Designing a minibinder against a DUF1877 family protein

A tryptophan, with its broad, flat indole ring, sits in a loop of the target, a DUF1877 family protein from Chlorobiales. The binder is a helical chain of 80 residues. All structures and binding effects here are model predictions, and experiments might show otherwise.

The target sequence is MTVTHIRLDDLNPLHRELPIYRTGQLGAVRLSDGEYRLYDSLEIPAHDHAALFHYGVIERLNALPFISESNNGLDSWDEAFLPSGAIGKMIEMIDGCIEGISGKTPEKVMLGWQDDPERIAWWREVNPDRTIAFLRKLKDFAAKAANGGYDLEFIL

The starting binder is SRRRRELEEELERLEEASKEAKEQFKARLEQLEEDLAHSDDKEAAQAAIDMAEFGYKDIQIAFRKAINEVEEQLVELQRQ

Backbone model:
């Protein structure tokens, strides 16, 4: 039985259409607005999306008091919101994540597989330095949002 | 003006479509979870749930971007 291993390529439009090609978004919002306006946004590229789950960043952040319709925080099917007052703690947690990632080497991450009609394993390489750079961008975005009195919206 | 009215109608349509997409997804999720409960292949049934959730989150991002773009145009129009 031959397994075809396919490396996910961010520059290939056909790969970007695959269900296992995952991106996300952070938004600066005001929960008090009701039908809230998006005041700023930060895209989570597919590499960093996979990295945030792989390094356990999402799992750690999910201890924060997220608000979602399903009440499952970042594990919910809907968007999850973090009140402005909790952003400081999120930034501290991200600092801890950066420390834990520092010094690691790139790792091969399995994104998903197809068993029928043929076996295909989809993977990407997760780069620790790219992840740390993204986490710093995330911290900067979050700090700006907190300074402006905004809440954060997560769509993962 | 005609331009403002067109943008307001588009915004209303996008917001209604977004709400409808959310309700359709919730109904689909309920069905997929019922399928999981009765499935002989729990892993396949769970994968179907995961794929549906991934698709919906992509739709959420698309609606957020489209709505924000229309709102930005309305704000700019008011400055004139």

Each candidate is made from the best design so far, the parent, and compared with it. The first parent has no reliably modelled position on the target.

Does D58N/I61M help or harm binding? It is predicted to harm. These replacements in the binder's second helix remove a negative charge and swap a branched side chain for a flexible one. Neither design docks convincingly, so contacts cannot say why.

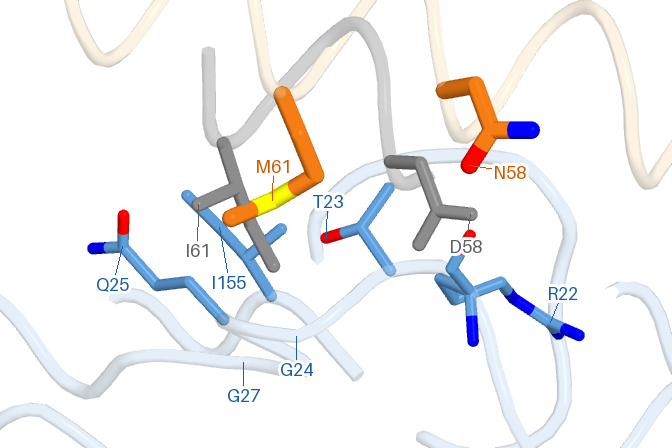
D58N/I61M near target R22, G24 and I155, with old side chains gray, new ones orange and target residues blue. These views use one predicted model apiece and draw its polar contacts as dashes; the text follows the consensus of the predictions, so the two can differ.

Where does K57W stand relative to the parent? Behind it, in the prediction. A bulky ring takes the place of a charged side chain in the second helix, and the binder's placement remains uncertain.

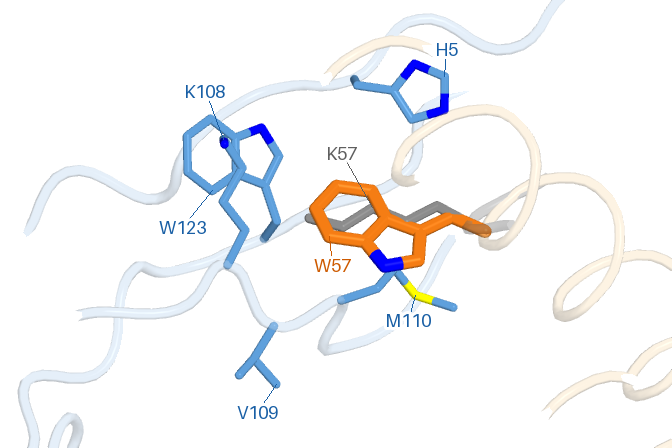
K57W near target H5, M110 and W123, with the old binder laid onto the new pose.

Is M51L/R64N an improvement or a regression? A predicted regression. The second helix trades one hydrophobic side chain for another and loses a positive charge, with no dependable interface to explain the result.

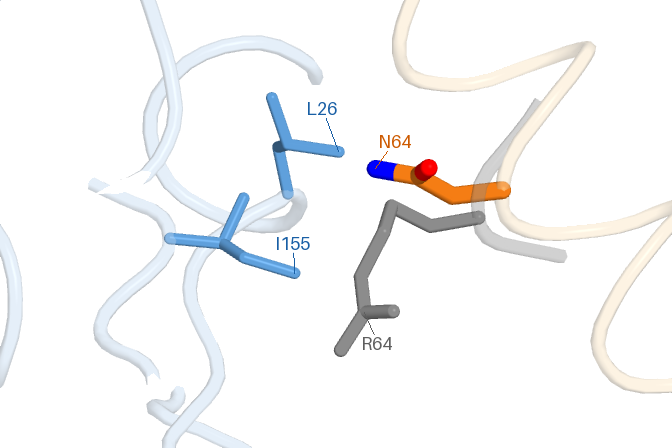
R64N near target L26 and I155, with the old binder laid onto the new pose.

Does K19R/K22V strengthen, weaken or preserve binding? It weakens it, by the computed estimate. The first helix keeps one positive charge and loses another, but the docking is too doubtful to interpret.

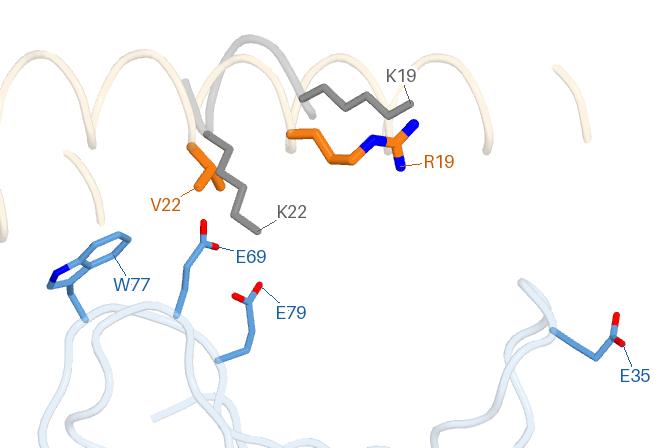
K19R/K22V near target E69, W77 and E79.

Does binding rise after Q60L? Yes, it is predicted to rise sharply. The binder now takes a definite position, with L60 in its second helix resting against target D78, E79 and I155. Leucine probably suits the hydrophobic I155 and the carbon portions of the acidic side chains better than polar glutamine does. This candidate becomes the parent.

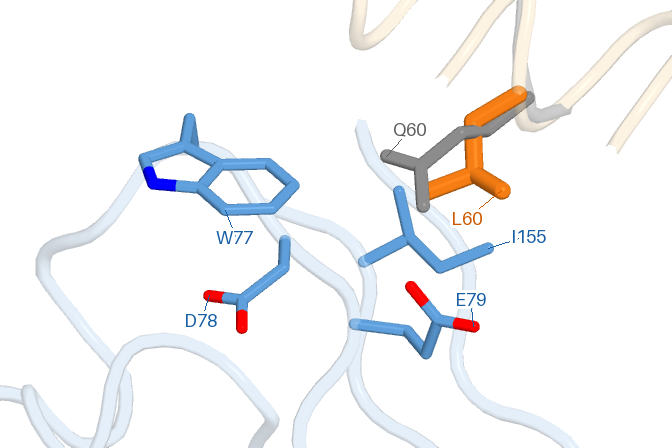
Q60L near target D78, E79 and I155.

Would D50N/L60Q hurt binding? Yes, it is predicted to hurt badly. Binder D50 has no consistent partner, whereas L60 lies against the target's I155 patch, and the candidate no longer docks reliably. Undoing the leucine is the likely cause, though D50N is not tested alone.

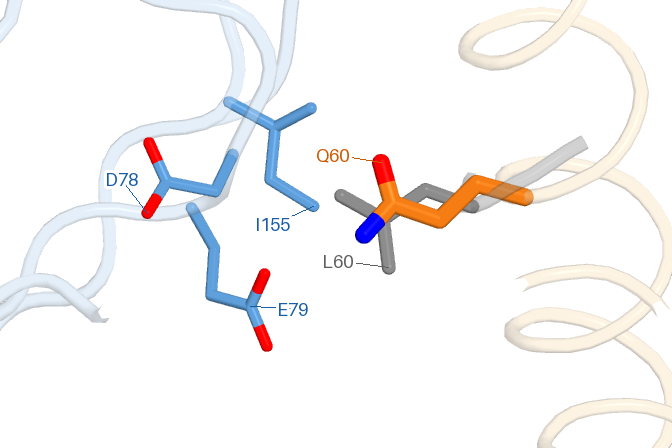
L60Q near target D78, E79 and I155, with the candidate laid onto the parent's pose.

Does E53D help or harm? It harms greatly, according to the model. Binder E53, in the second helix, leans on the target's loop tryptophan, W77, and with aspartate the placement becomes uncertain. The charge is unchanged, so the shorter side chain may offer the ring too little nonpolar surface.

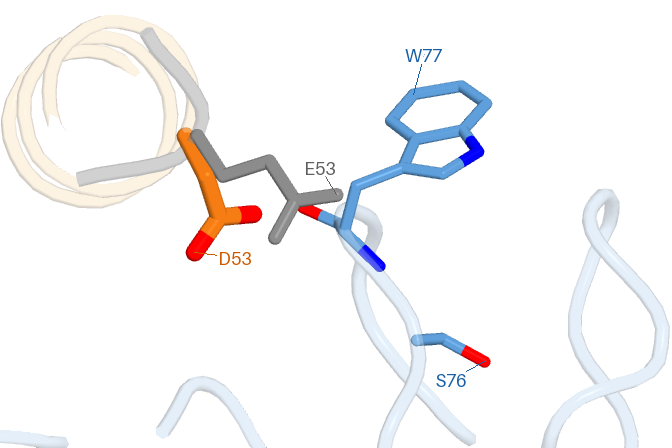
E53D near target S76 and W77.

Where does K22Y/R64Q stand against the parent? Far behind, as modelled. Binder K22 forms a salt bridge with target E69, while binder R64 pairs with target E153 and hydrogen-bonds to the backbone of target Y36. Both positive charges go, along with any dependable docking, and their shares in the loss cannot be separated.

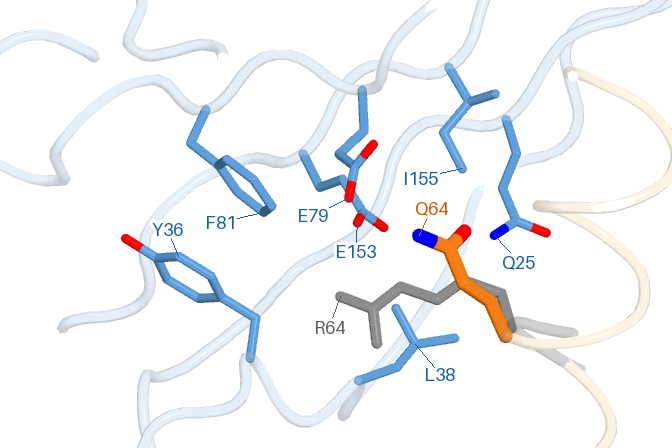
R64Q near target Y36, E79 and E153, with the candidate laid onto the parent's pose.

Is F54H/I61V an improvement or a regression? A large predicted regression. Like F54, binder H54 lies against target R22, and it adds contact and a hydrogen bond with target P19. The smaller binder V61 keeps target I155 but loses G24. Binder K22 gains a salt bridge to target E79, but binder D58 loses its bridge to target R22, and binder K57 comes close to that like-charged arginine. Thinner packing and poorer charge pairing may outweigh the gains.

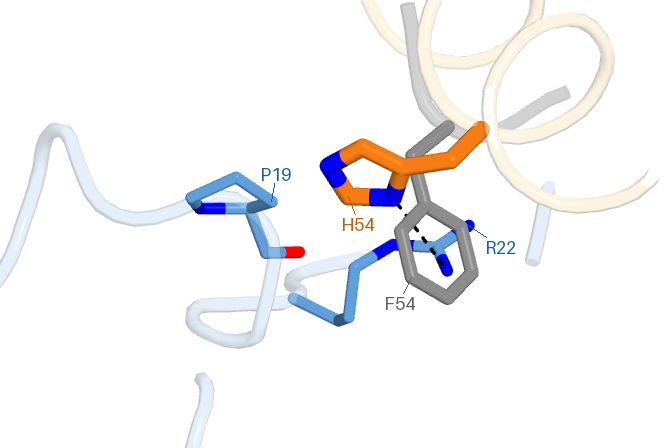
F54H near target P19 and R22.

Does E53D/N68K strengthen, weaken or preserve binding? It weakens it severely, by this estimate. Binder D53 only grazes target W77, while K68 touches target L38 as the asparagine does. Binder K22 gains a bridge to target E79, but binder K57 loses its hydrogen bond to the backbone of target L156. Since E53D alone is very costly, it could account for the result.

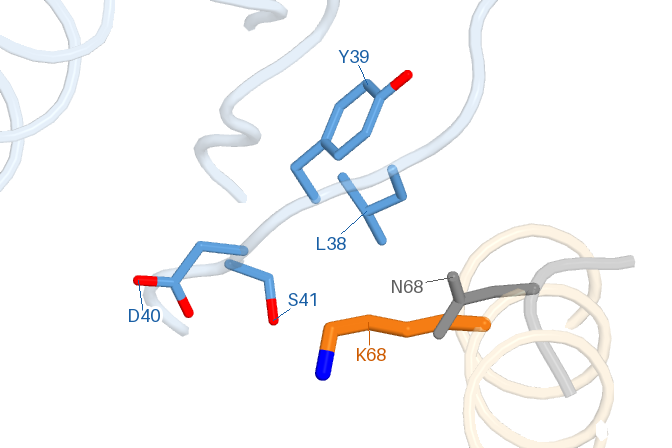
N68K near target L38, Y39 and D40.

Does binding rise after K22V? No, it is predicted to fall steeply. Valine cannot reproduce the lysine's salt bridge from the first helix to target E69, and the binder has no settled position. This lone replacement suggests that the long, positive side chain matters here.

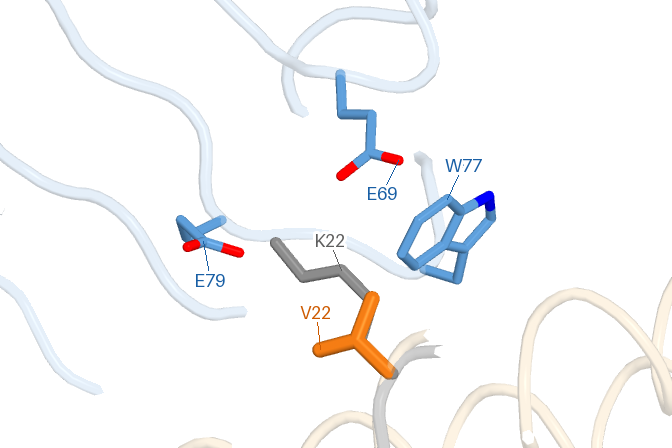
K22V near target E69, W77 and E79, with the candidate laid onto the parent's pose.

Would F54M hurt binding? Yes, it is expected to. Binder M54 keeps both the packing against target R22 and the backbone hydrogen bond to it, so the contacts do not explain the decline. A flat phenyl ring may simply fit beside arginine better than a flexible chain does.

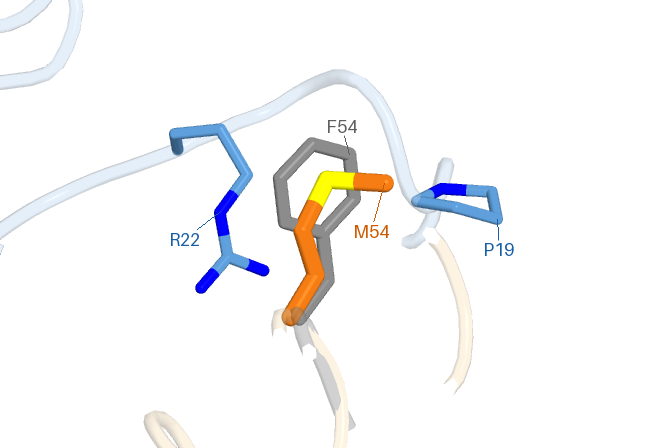
F54M near target P19 and R22.

Does E53I/N68S help or harm? It helps, in the prediction. Binder I53 still meets target W77, binder S68 still meets target L38, and binder E43 gains a salt bridge to target R119. A hydrophobic side chain plausibly suits the indole better than either acid, although neither replacement is tested alone. Both pass into the new parent.

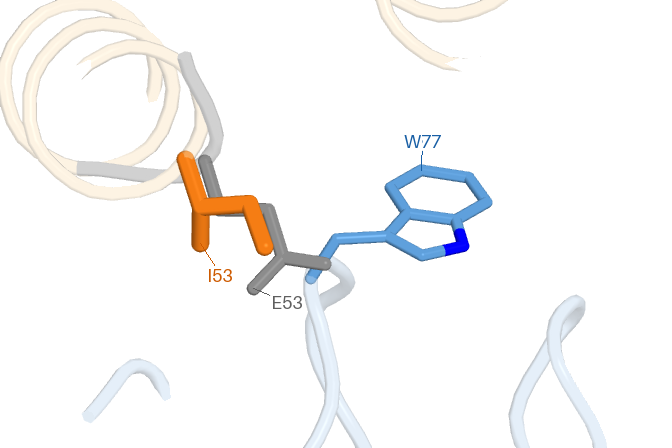
E53I near target W77.

Where does Y56D/K57S stand relative to this parent? Far behind, by the model's reckoning. Binder Y56 and K57 both flank target W77, and the lysine also touches target L156 and hydrogen-bonds to the backbones of target S76 and L156. With short polar replacements, the docking becomes unreliable. Uncovering the tryptophan is a likely cost, but either replacement could dominate.

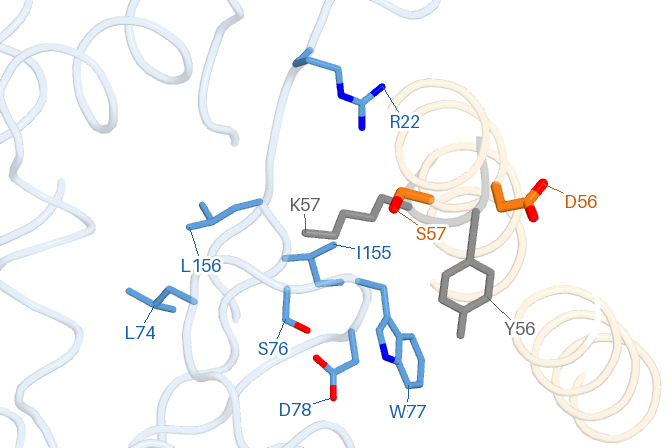
Y56D/K57S near target S76, W77 and L156, with the candidate laid onto the parent's pose.

Is D58Y an improvement or a regression? A major regression, as computed. Binder D58 forms a salt bridge with target R22, whereas tyrosine finds no lasting partner. The backbone hydrogen bond from binder F54 to that arginine also disappears, as does the bridge from binder E43 to target R119.

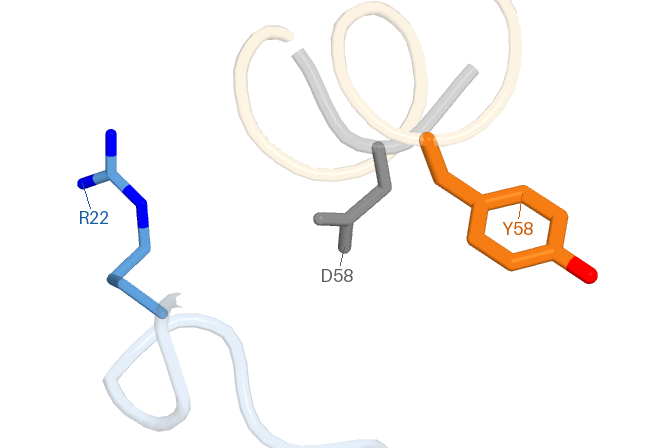
D58Y near target R22.

Does D58N strengthen, weaken or preserve binding? It weakens it, by this estimate, though less than tyrosine does. Asparagine is close to aspartate in size, yet the same interactions vanish. This points to the negative charge as what holds target R22, with tyrosine's bulk perhaps an added burden.

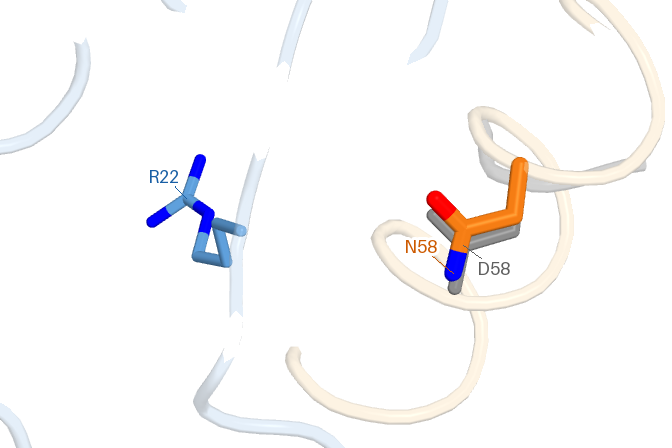
D58N near target R22.

Does binding rise after L60K/E71A? No, it is predicted to drop substantially. Binder K60 gains a salt bridge with target E79 but gives up the leucine's contact with target I155. Binder A71 scarcely reaches target R37, which the glutamate lies against, and binder E43 loses target R119. The new bridge apparently cannot make up for these losses, though neither replacement is isolated.

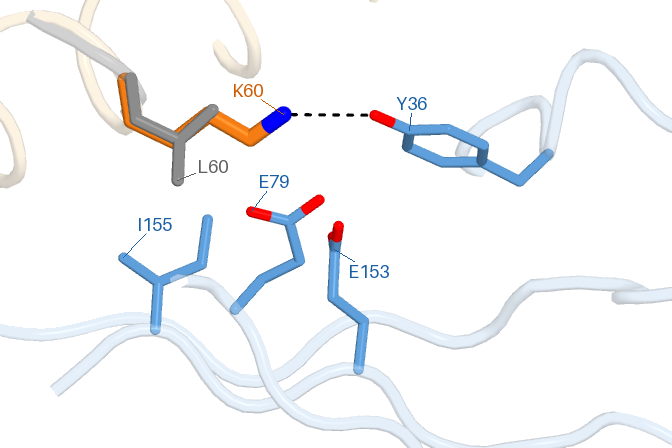
L60K near target E79, E153 and I155.

The best design carries E53I/Q60L/N68S. It is predicted to bind far better than the start, with a confidently modelled interface.

Its sequence is SRRRRELEEELERLEEASKEAKEQFKARLEQLEEDLAHSDDKEAAQAAIDMAIFGYKDILIAFRKAISEVEEQLVELQRQ

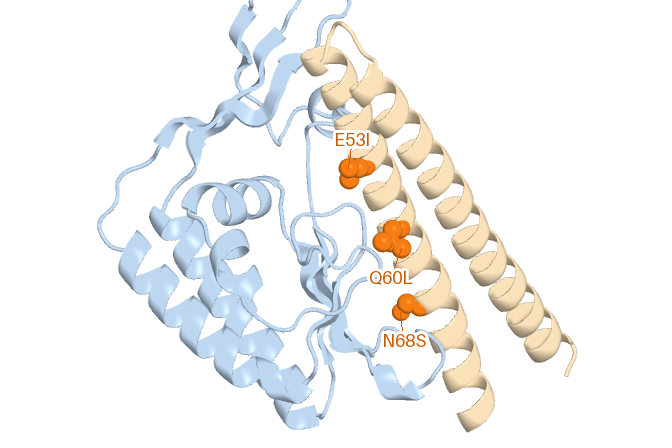
The final complex, with the target pale blue, the binder pale orange and side chains that differ from the start as orange spheres.

The predictions favor nonpolar cover for target W77 and I155. Binder F25, L29, I53, Y56 and the long chains of K22, K26 and K57 surround the tryptophan, while L60 and I61 meet the isoleucine. Leucine at binder position 60 is the clearest single gain. Beside target P19 and R22, phenylalanine at binder position 54 is preferred to methionine.

Around these patches, the predictions favor matched charges. Binder K22 faces target E69 and E79, binder R64 faces target E79 and E153, and binder D58 faces target R22. Positions 22 and 58 have the firmest support, since each is tested alone. The predictions argue against neutralizing those charges, putting short polar side chains beside target W77, or trading hydrophobic contact at target I155 for an extra polar bond.